The starting design was an 84-residue minibinder set against a metallophosphoesterase from Actinomycetota.

Target sequence: MPPLVIAHVSDLHLGADDPLAVRTLAADVAAATPTLTVVTGDCTMRARPSQFRAAAALLDRLPTPRLVVPGNHDVPLSVPARALRPYTRYRAAICADLDPLVRTPGLTALGLNSMPRWRWKNGAVTGTQAGALVDHLGAATPGVRLLALHHPPFATGAAGIVGRNRLEHALAAARVDLVLAGHTHVPRSRRVPLAGGHAVVEVVAGTATSRRVRGTPRSWTLIRIDAGTIEVTPREEHAGTWQPTQPTRYPLA

Starting binder: MRIRLITRDDMNQLLDLLYYTLEEEGEPYTLRVEGNVQHYELISDDDNEGETVLLDLYRFIKDGEPSYMMHVRLGDEEIIIAVR

Computed backbone of the complex, before any changes:
Amino acid sequence: MPPLVIAHVSDLHLGADDPLAVRTLAADVAAATPTLTVVTGDCTMRARPSQFRAAAALLDRLPTPRLVVPGNHDVPLSVPARALRPYTRYRAAICADLDPLVRTPGLTALGLNSMPRWRWKNGAVTGTQAGALVDHLGAATPGVRLLALHHPPFATGAAGIVGRNRLEHALAAARVDLVLAGHTHVPRSRRVPLAGGHAVVEVVAGTATSRRVRGTPRSWTLIRIDAGTIEVTPREEHAGTWQPTQPTRYPLA
Amino acid sequence: MRIRLITRDDMNQLLDLLYYTLEEEGEPYTLRVEGNVQHYELISDDDNEGETVLLDLYRFIKDGEPSYMMHVRLGDEEIIIAVR
Repeated sequence: MPPLVIAHVSDLHLGADDPLAVRTLAADVAAATPTLTVVTGDCTMRARPSQFRAAAALLDRLPTPRLVVPGNHDVPLSVPARALRPYTRYRAAICADLDPLVRTPGLTALGLNSMPRWRWKNGAVTGTQAGALVDHLGAATPGVRLLALHHPPFATGAAGIVGRNRLEHALAAARVDLVLAGHTHVPRSRRVPLAGGHAVVEVVAGTATSRRVRGTPRSWTLIRIDAGTIEVTPREEHAGTWQPTQPTRYPLA
Repeated sequence: MRIRLITRDDMNQLLDLLYYTLEEEGEPYTLRVEGNVQHYELISDDDNEGETVLLDLYRFIKDGEPSYMMHVRLGDEEIIIAVR
């Protein structure tokens, strides 16, 4: 199987972005020649139309194919707008499908919208979404199986998502290889054991372009899958220059 | 008329968000209280071209517990959100 190269970008926060990072991101991503670009949400700071226009313009500069999901900032903060028009702006500017499916040679990737209109502090995954995960990524799906969502599904305590147990069951049943998330603005990855002797690699990207950084540089994450190994390399931004950090390697189960 | 039943935890999330946006984000509004109903008139001043939104928050007792219903109206669109 040819190598898979995944560009994992997250938390763009157009409206509260660093302009130099916005200007320089796409060239650095393109230089990696990804076979899939994944954007794990928070394209905007406050879901305003002008912010969605800026986000769409940045996304148009990223390599295709692309898989994009909404984050909590991509749903209006205003309760009336959230109740009546929760995803209207996102669907018009970014992607009409909130749970998009992308297939490339050797890779099937499903996105899930983890930000329901009725919540603002936690994400959620519904039973219907968990069922769709098994349907699209399950046993008949050859190659690498990838889930993308905004909220890290294995977060504990008050940060935990609603429906974590059903999502974990679905991930194990489908034997998903990778879960890509954002939200925390702090890049990390780890191998997470699941039921049935399976394990998934969770990759959380940093913020690619937010001006608000807290001791952690802006970054996007390069993922290479080759010869049974998943290699995860955050690429940090420093004054418009993007540099790789120490990679971490996991077996592809 | 659209009617959505949500969990008590979800309603609490929406109420917290409503109060946050009115108090911390300073969204312009007027409020009129009539008994167990709070009548909010909210004005969107962003890219929504100043649309006026009516939000009525009803507080009552259901099965011995406090409960809530929101009725949101914007032009011809409306939704009722209640605790199941």

The binder's first helix lay against target L77 and the loop carrying W118 and W120, while its strands covered target P80, L84 and W118. Around this hydrophobic center, acidic binder side chains paired with target R46, R48, R85 and R119. All structures here were modeled, and every effect on binding is a prediction rather than a measurement.

## Round 1: Position 47

D47->F on the binder raised predicted binding over the starting design. The loop aspartate had touched target P49 and hydrogen-bonded to the backbone of S50. Phenylalanine instead rested on target A81, and binder D46 gained a backbone hydrogen bond to target R89, suggesting a better-seated loop. This variant became the current lead.

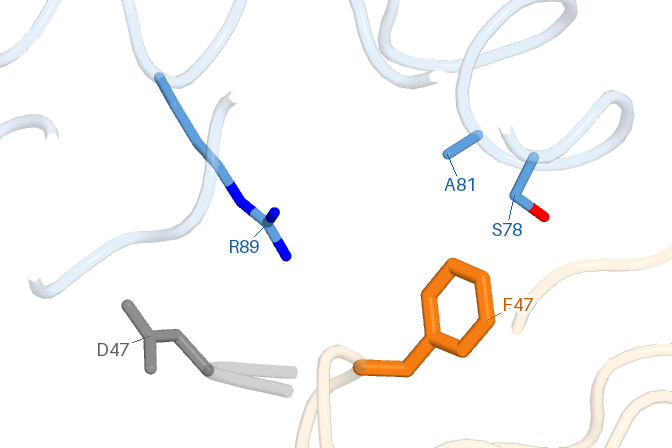
D47->F near target S78, A81 and R89, with the old binder laid onto the new pose (old side chain gray, new orange, target blue). The close-ups each come from a single predicted structure, whose polar contacts are dashed; the text counts only contacts that most of the models share.

## Round 2: Position 46

In the D46->L variant, predicted recognition of the target was far poorer than in the current lead. Leucine touched target R48 and S78 but could not replace the loop aspartate's salt bridges to target R48 and R89. This basic patch probably needed a negative charge.

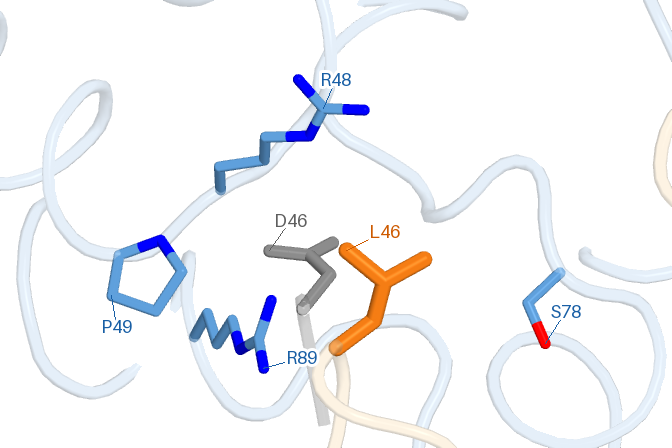
D46->L with target R48, P49, S78 and R89.

## Round 3: Positions 18, 74 and 79

L18->G + L74->F + I79->E brought a large computed loss in complex formation, and the binder could not be placed reliably. L18 had grazed target V79, while strand residues L74 and I79 had covered target L84. Glycine may have loosened the first helix, or glutamate may have suited a nonpolar site poorly, but the effects could not be separated.

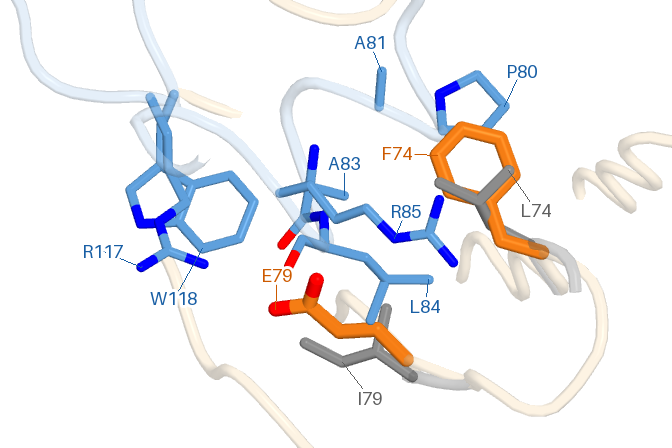
L74->F + I79->E laid onto the earlier pose, near target L84, R85 and W118.

## Round 4: Position 70

The modeled effect of M70->W on binding was unfavorable. On the fifth strand, methionine had only brushed target V79, whereas tryptophan packed against it. The added contact did not explain the loss.

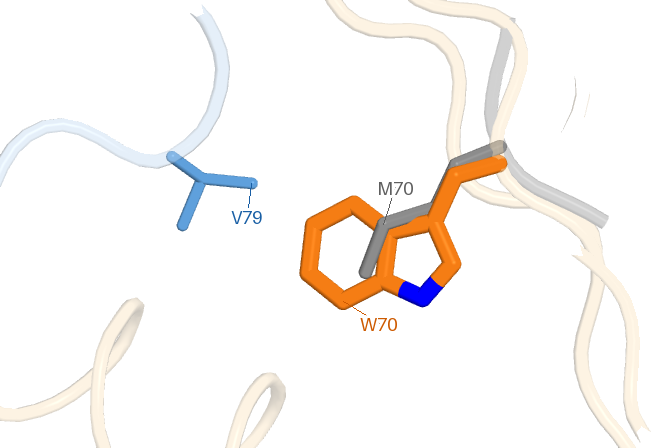
M70->W with target V79.

## Round 5: Position 77

E77->W was expected to lower affinity sharply. The sixth-strand glutamate had lain against target L84 and paired with R85, but tryptophan scarcely reached either. Binder E51 and L74 also lost hold of target R85, so the glutamate may have positioned that arginine for its neighbors.

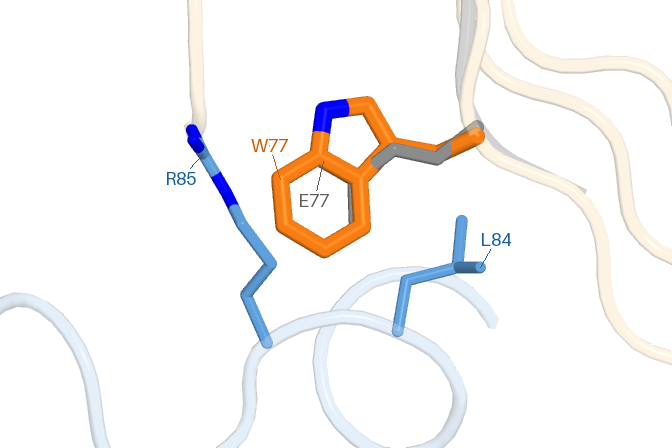
E77->W with target L84 and R85.

## Round 6: Position 53

V53->A, compared with the current lead, was predicted to enhance affinity. This fourth-strand position kept its contact with target P80. Binder D45 now reached target R48, and D46 traded its salt bridge with target R89 for contacts with target P76 and L77. The smaller side chain may have let the nearby loop settle differently, and it was carried forward.

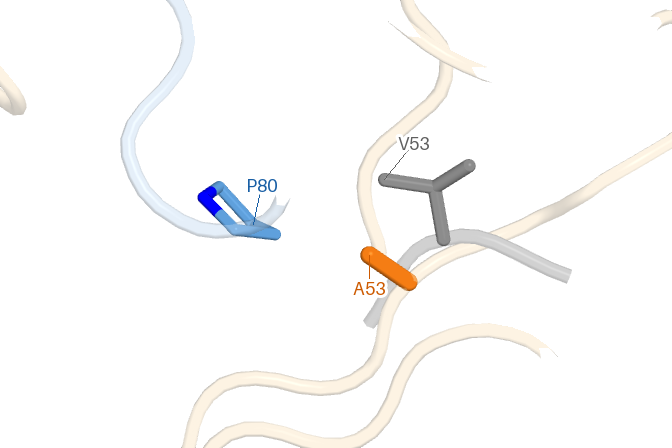
V53->A with target P80.

## Round 7: Positions 4, 10 and 12

R4->E + D10->E + N12->S moved predicted binding up. On the first strand, E4 kept the contact with target W118 and added a salt bridge to R117. In the helix, E10 stayed on target W118 but lost the aspartate's bridge to R119, and position 12 made no lasting contact either way. The charge reversal was a plausible cause but was not tested alone. All three substitutions entered the current lead.

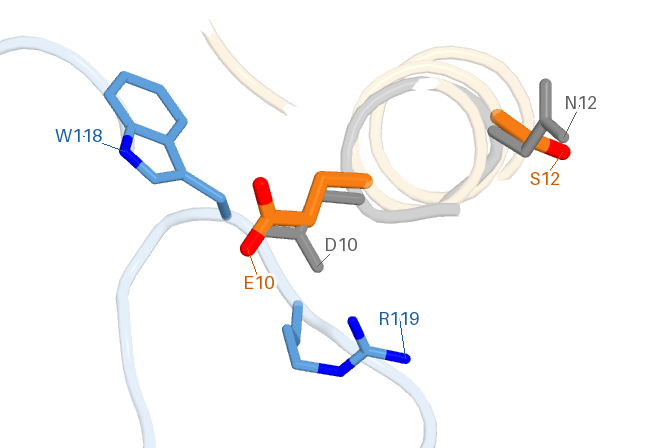
D10->E + N12->S with target W118 and R119.

## Round 8: Position 77 again

In the E77->N variant, modeled recognition was much poorer, and no dependable pose emerged. Asparagine is polar but lacks the charge that had paired with target R85. Alongside the tryptophan result, this pointed to a need for the carboxylate.

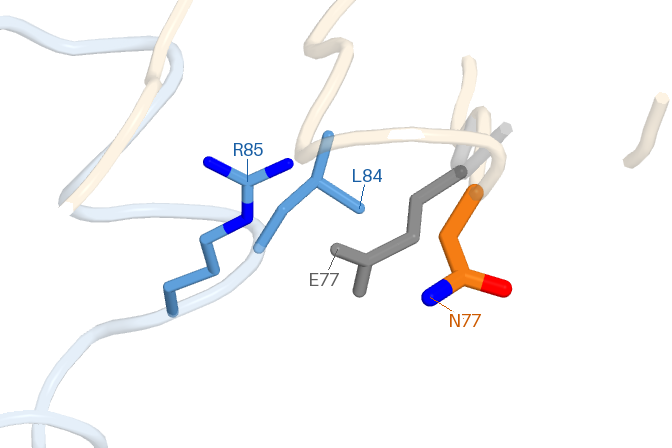
E77->N laid onto the earlier pose, with target L84 and R85.

## Round 9: Position 44

For S44->K, the computed consequence was a loss in binding. The loop serine had grazed target S78, while lysine found no stable partner, and binder E27 lost its links to target R46 and S78. A positive charge was probably unwelcome near so many arginines.

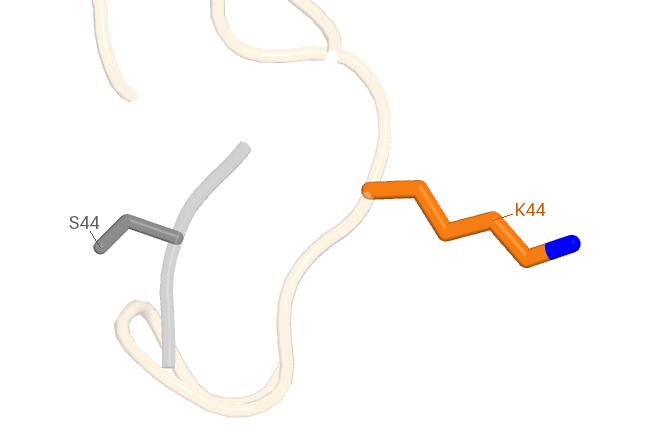
S44->K, with the old binder laid onto the new pose.

## Round 10: Position 55

The predicted effect of L55->Y was strongly unfavorable. The fourth-strand leucine had packed against target V79 and P80, but tyrosine held neither, and binder E25 and E27 both lost salt bridges to target R46. The larger ring apparently did not fit and shifted the interface.

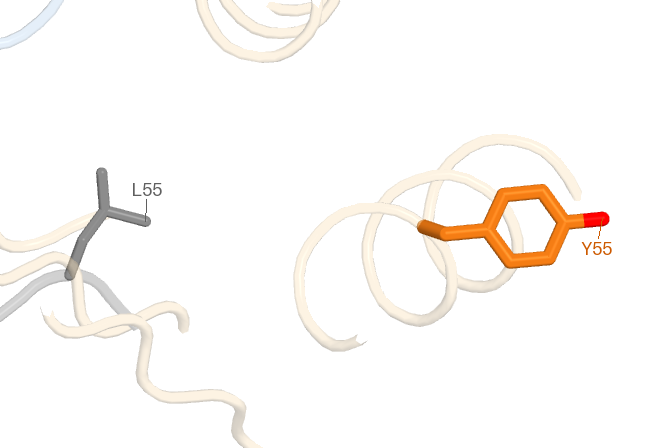
L55->Y, with the old binder laid onto the new pose.

## Round 11: Position 79

I79->M was expected to leave affinity intact. From the sixth strand, methionine kept isoleucine's contact with target L84 and also reached A83 and W118, while binder E4 lost its bridge to target R117. These changes may have offset each other, and isoleucine stayed.

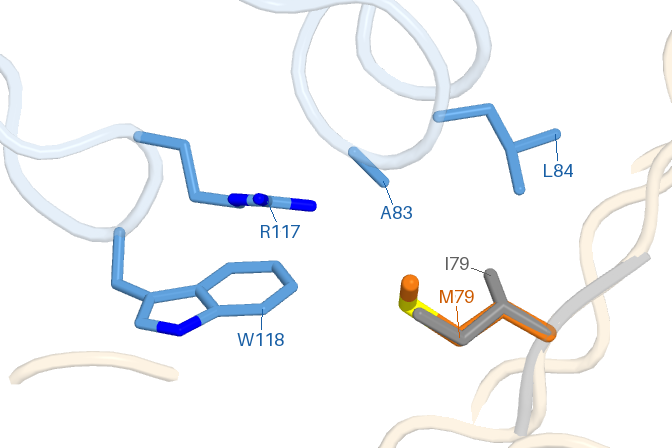
I79->M with target A83, L84, R117 and W118.

## Round 12: Position 20

Y20->I was predicted to preserve the affinity of the current lead. Both side chains leaned from the helix onto target W120, suggesting that nonpolar contact sufficed without an aromatic ring. Tyrosine was retained.

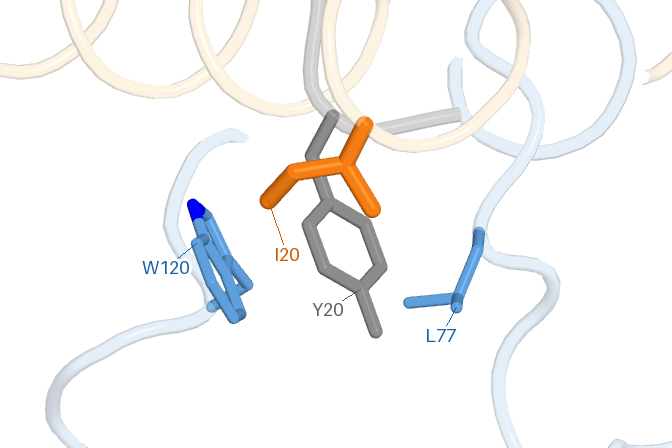
Y20->I with target L77 and W120.

## Round 13: Positions 12, 48 and 61

S12->N + N48->D + I61->E left predicted binding flat. Binder positions 12 and 61 had no persistent target contact before or after. In the loop, D48 turned a glancing contact with target R85 into a salt bridge, but binder E4 lost its bridge to target R117. None was carried forward.

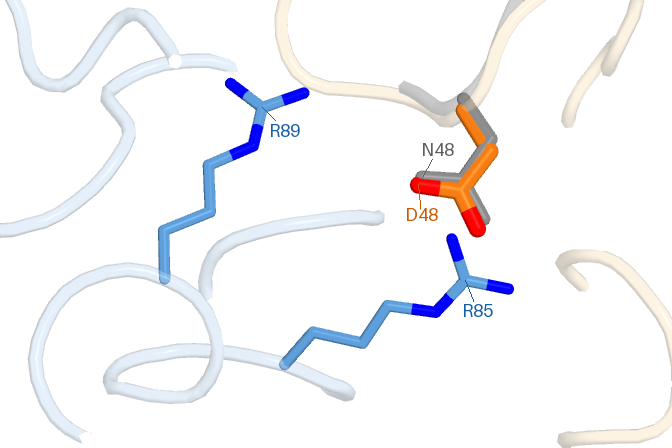
N48->D with target R85 and R89.

## Round 14: Position 42

In the L42->K variant, computed recognition was poorer than in the current lead. The third-strand leucine had rested on target P80, whereas lysine made no lasting contact, and salt bridges to target R46 and R117 disappeared. The proline ring likely favored a nonpolar neighbor.

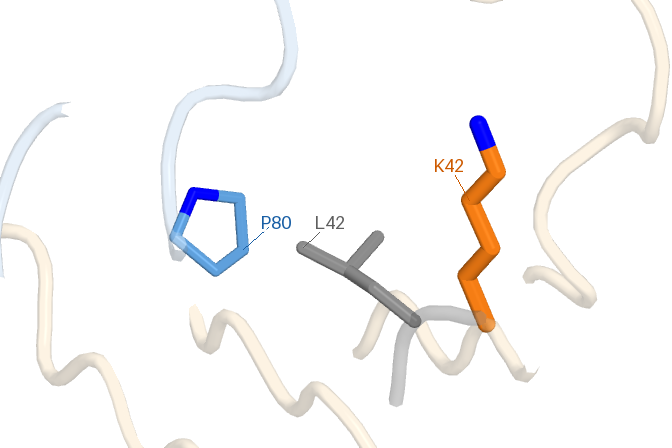
L42->K with target P80.

## Round 15: Positions 45, 46 and 53

D45->Q + D46->Q + A53->F produced a modeled loss in complex formation. The glutamines gave up the aspartates' network with target R46, R48, R89 and P76 through S78, while phenylalanine spread from target P80 onto A81 and L84. Loss of loop charge would fit round 2, but bulk at position 53 could also have contributed.

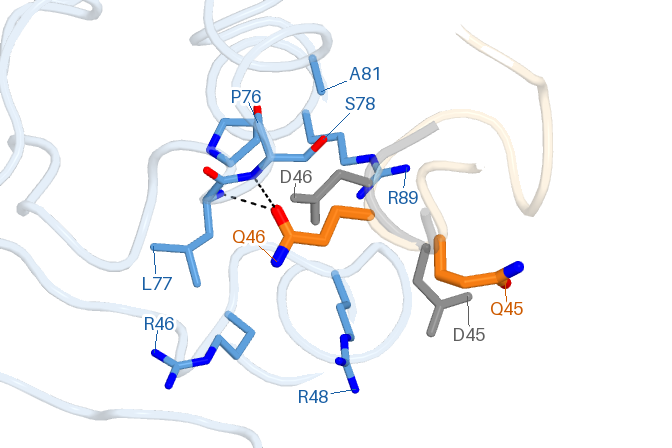
D45->Q + D46->Q near target R46, R48, S78 and R89.

## Round 16: Position 2

The predicted effect of R2->P was highly unfavorable. Near the binder's amino terminus, arginine had sat close to the like-charged target R117, and proline made no stable contact. Farther away, binder T21 lost target L77, and E25 and E27 lost target R46. The local contacts did not explain the outcome, though proline may have disturbed the backbone.

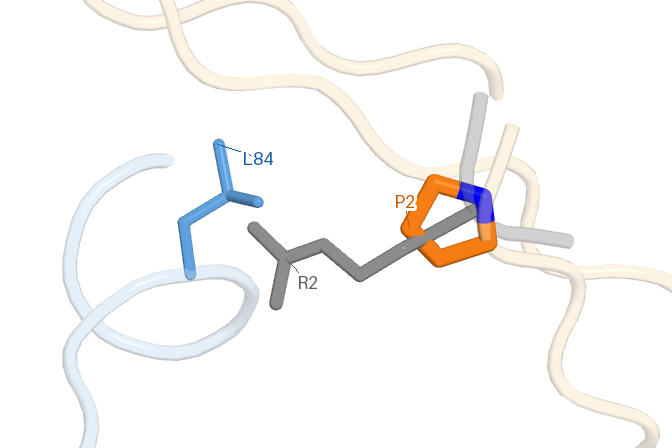
R2->P with target L84.

## Round 17: Position 48

N48->E was expected to leave affinity essentially unchanged. The loop asparagine had brushed target R85 and R89, and glutamate only grazed R85. As in round 13, extra charge here seemed to add little, and it was not kept.

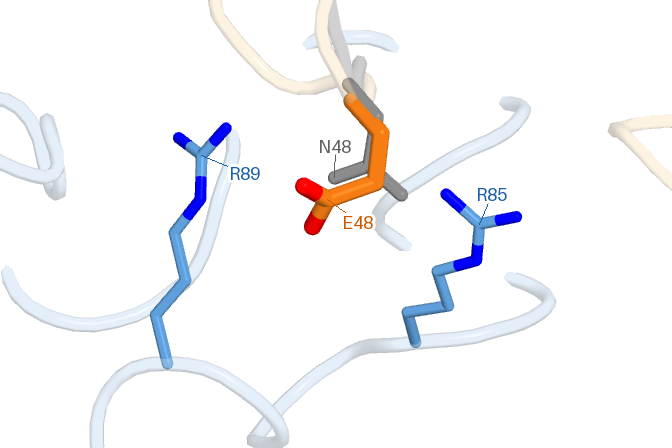
N48->E with target R85 and R89.

## What the target favors

The best design overall was the lead from round 7, carrying R4->E + D10->E + N12->S + D47->F + V53->A. It was predicted to bind far better than the start, with a confidently modeled interface.

Final binder: MRIELITRDEMSQLLDLLYYTLEEEGEPYTLRVEGNVQHYELISDDFNEGETALLDLYRFIKDGEPSYMMHVRLGDEEIIIAVR

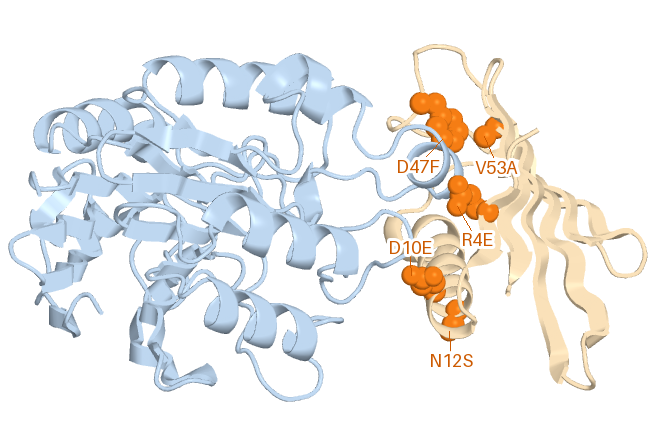
The final complex, with the target pale blue, the binder pale orange and side chains changed from the start as orange spheres.

The predictions favored a hydrophobic center bordered by well-placed acids. Binder I6, L14 and I81 covered target W118, and L17 and Y20 met target W120. Around target P80, the preferred binder residues were leucines at 42 and 55, a small alanine at 53 and phenylalanine at 47. Binder positions 20 and 79 each tolerated another nonpolar side chain.

The best-supported acids were binder D46, facing target R46 and R48, and binder E77, facing target R85. Glutamate at position 4, opposite target R117, was favored as part of a group. The predictions argued against removing the charge at 46 or 77, and against lysine at 42 or 44, large rings at 55 or 70, and proline at 2.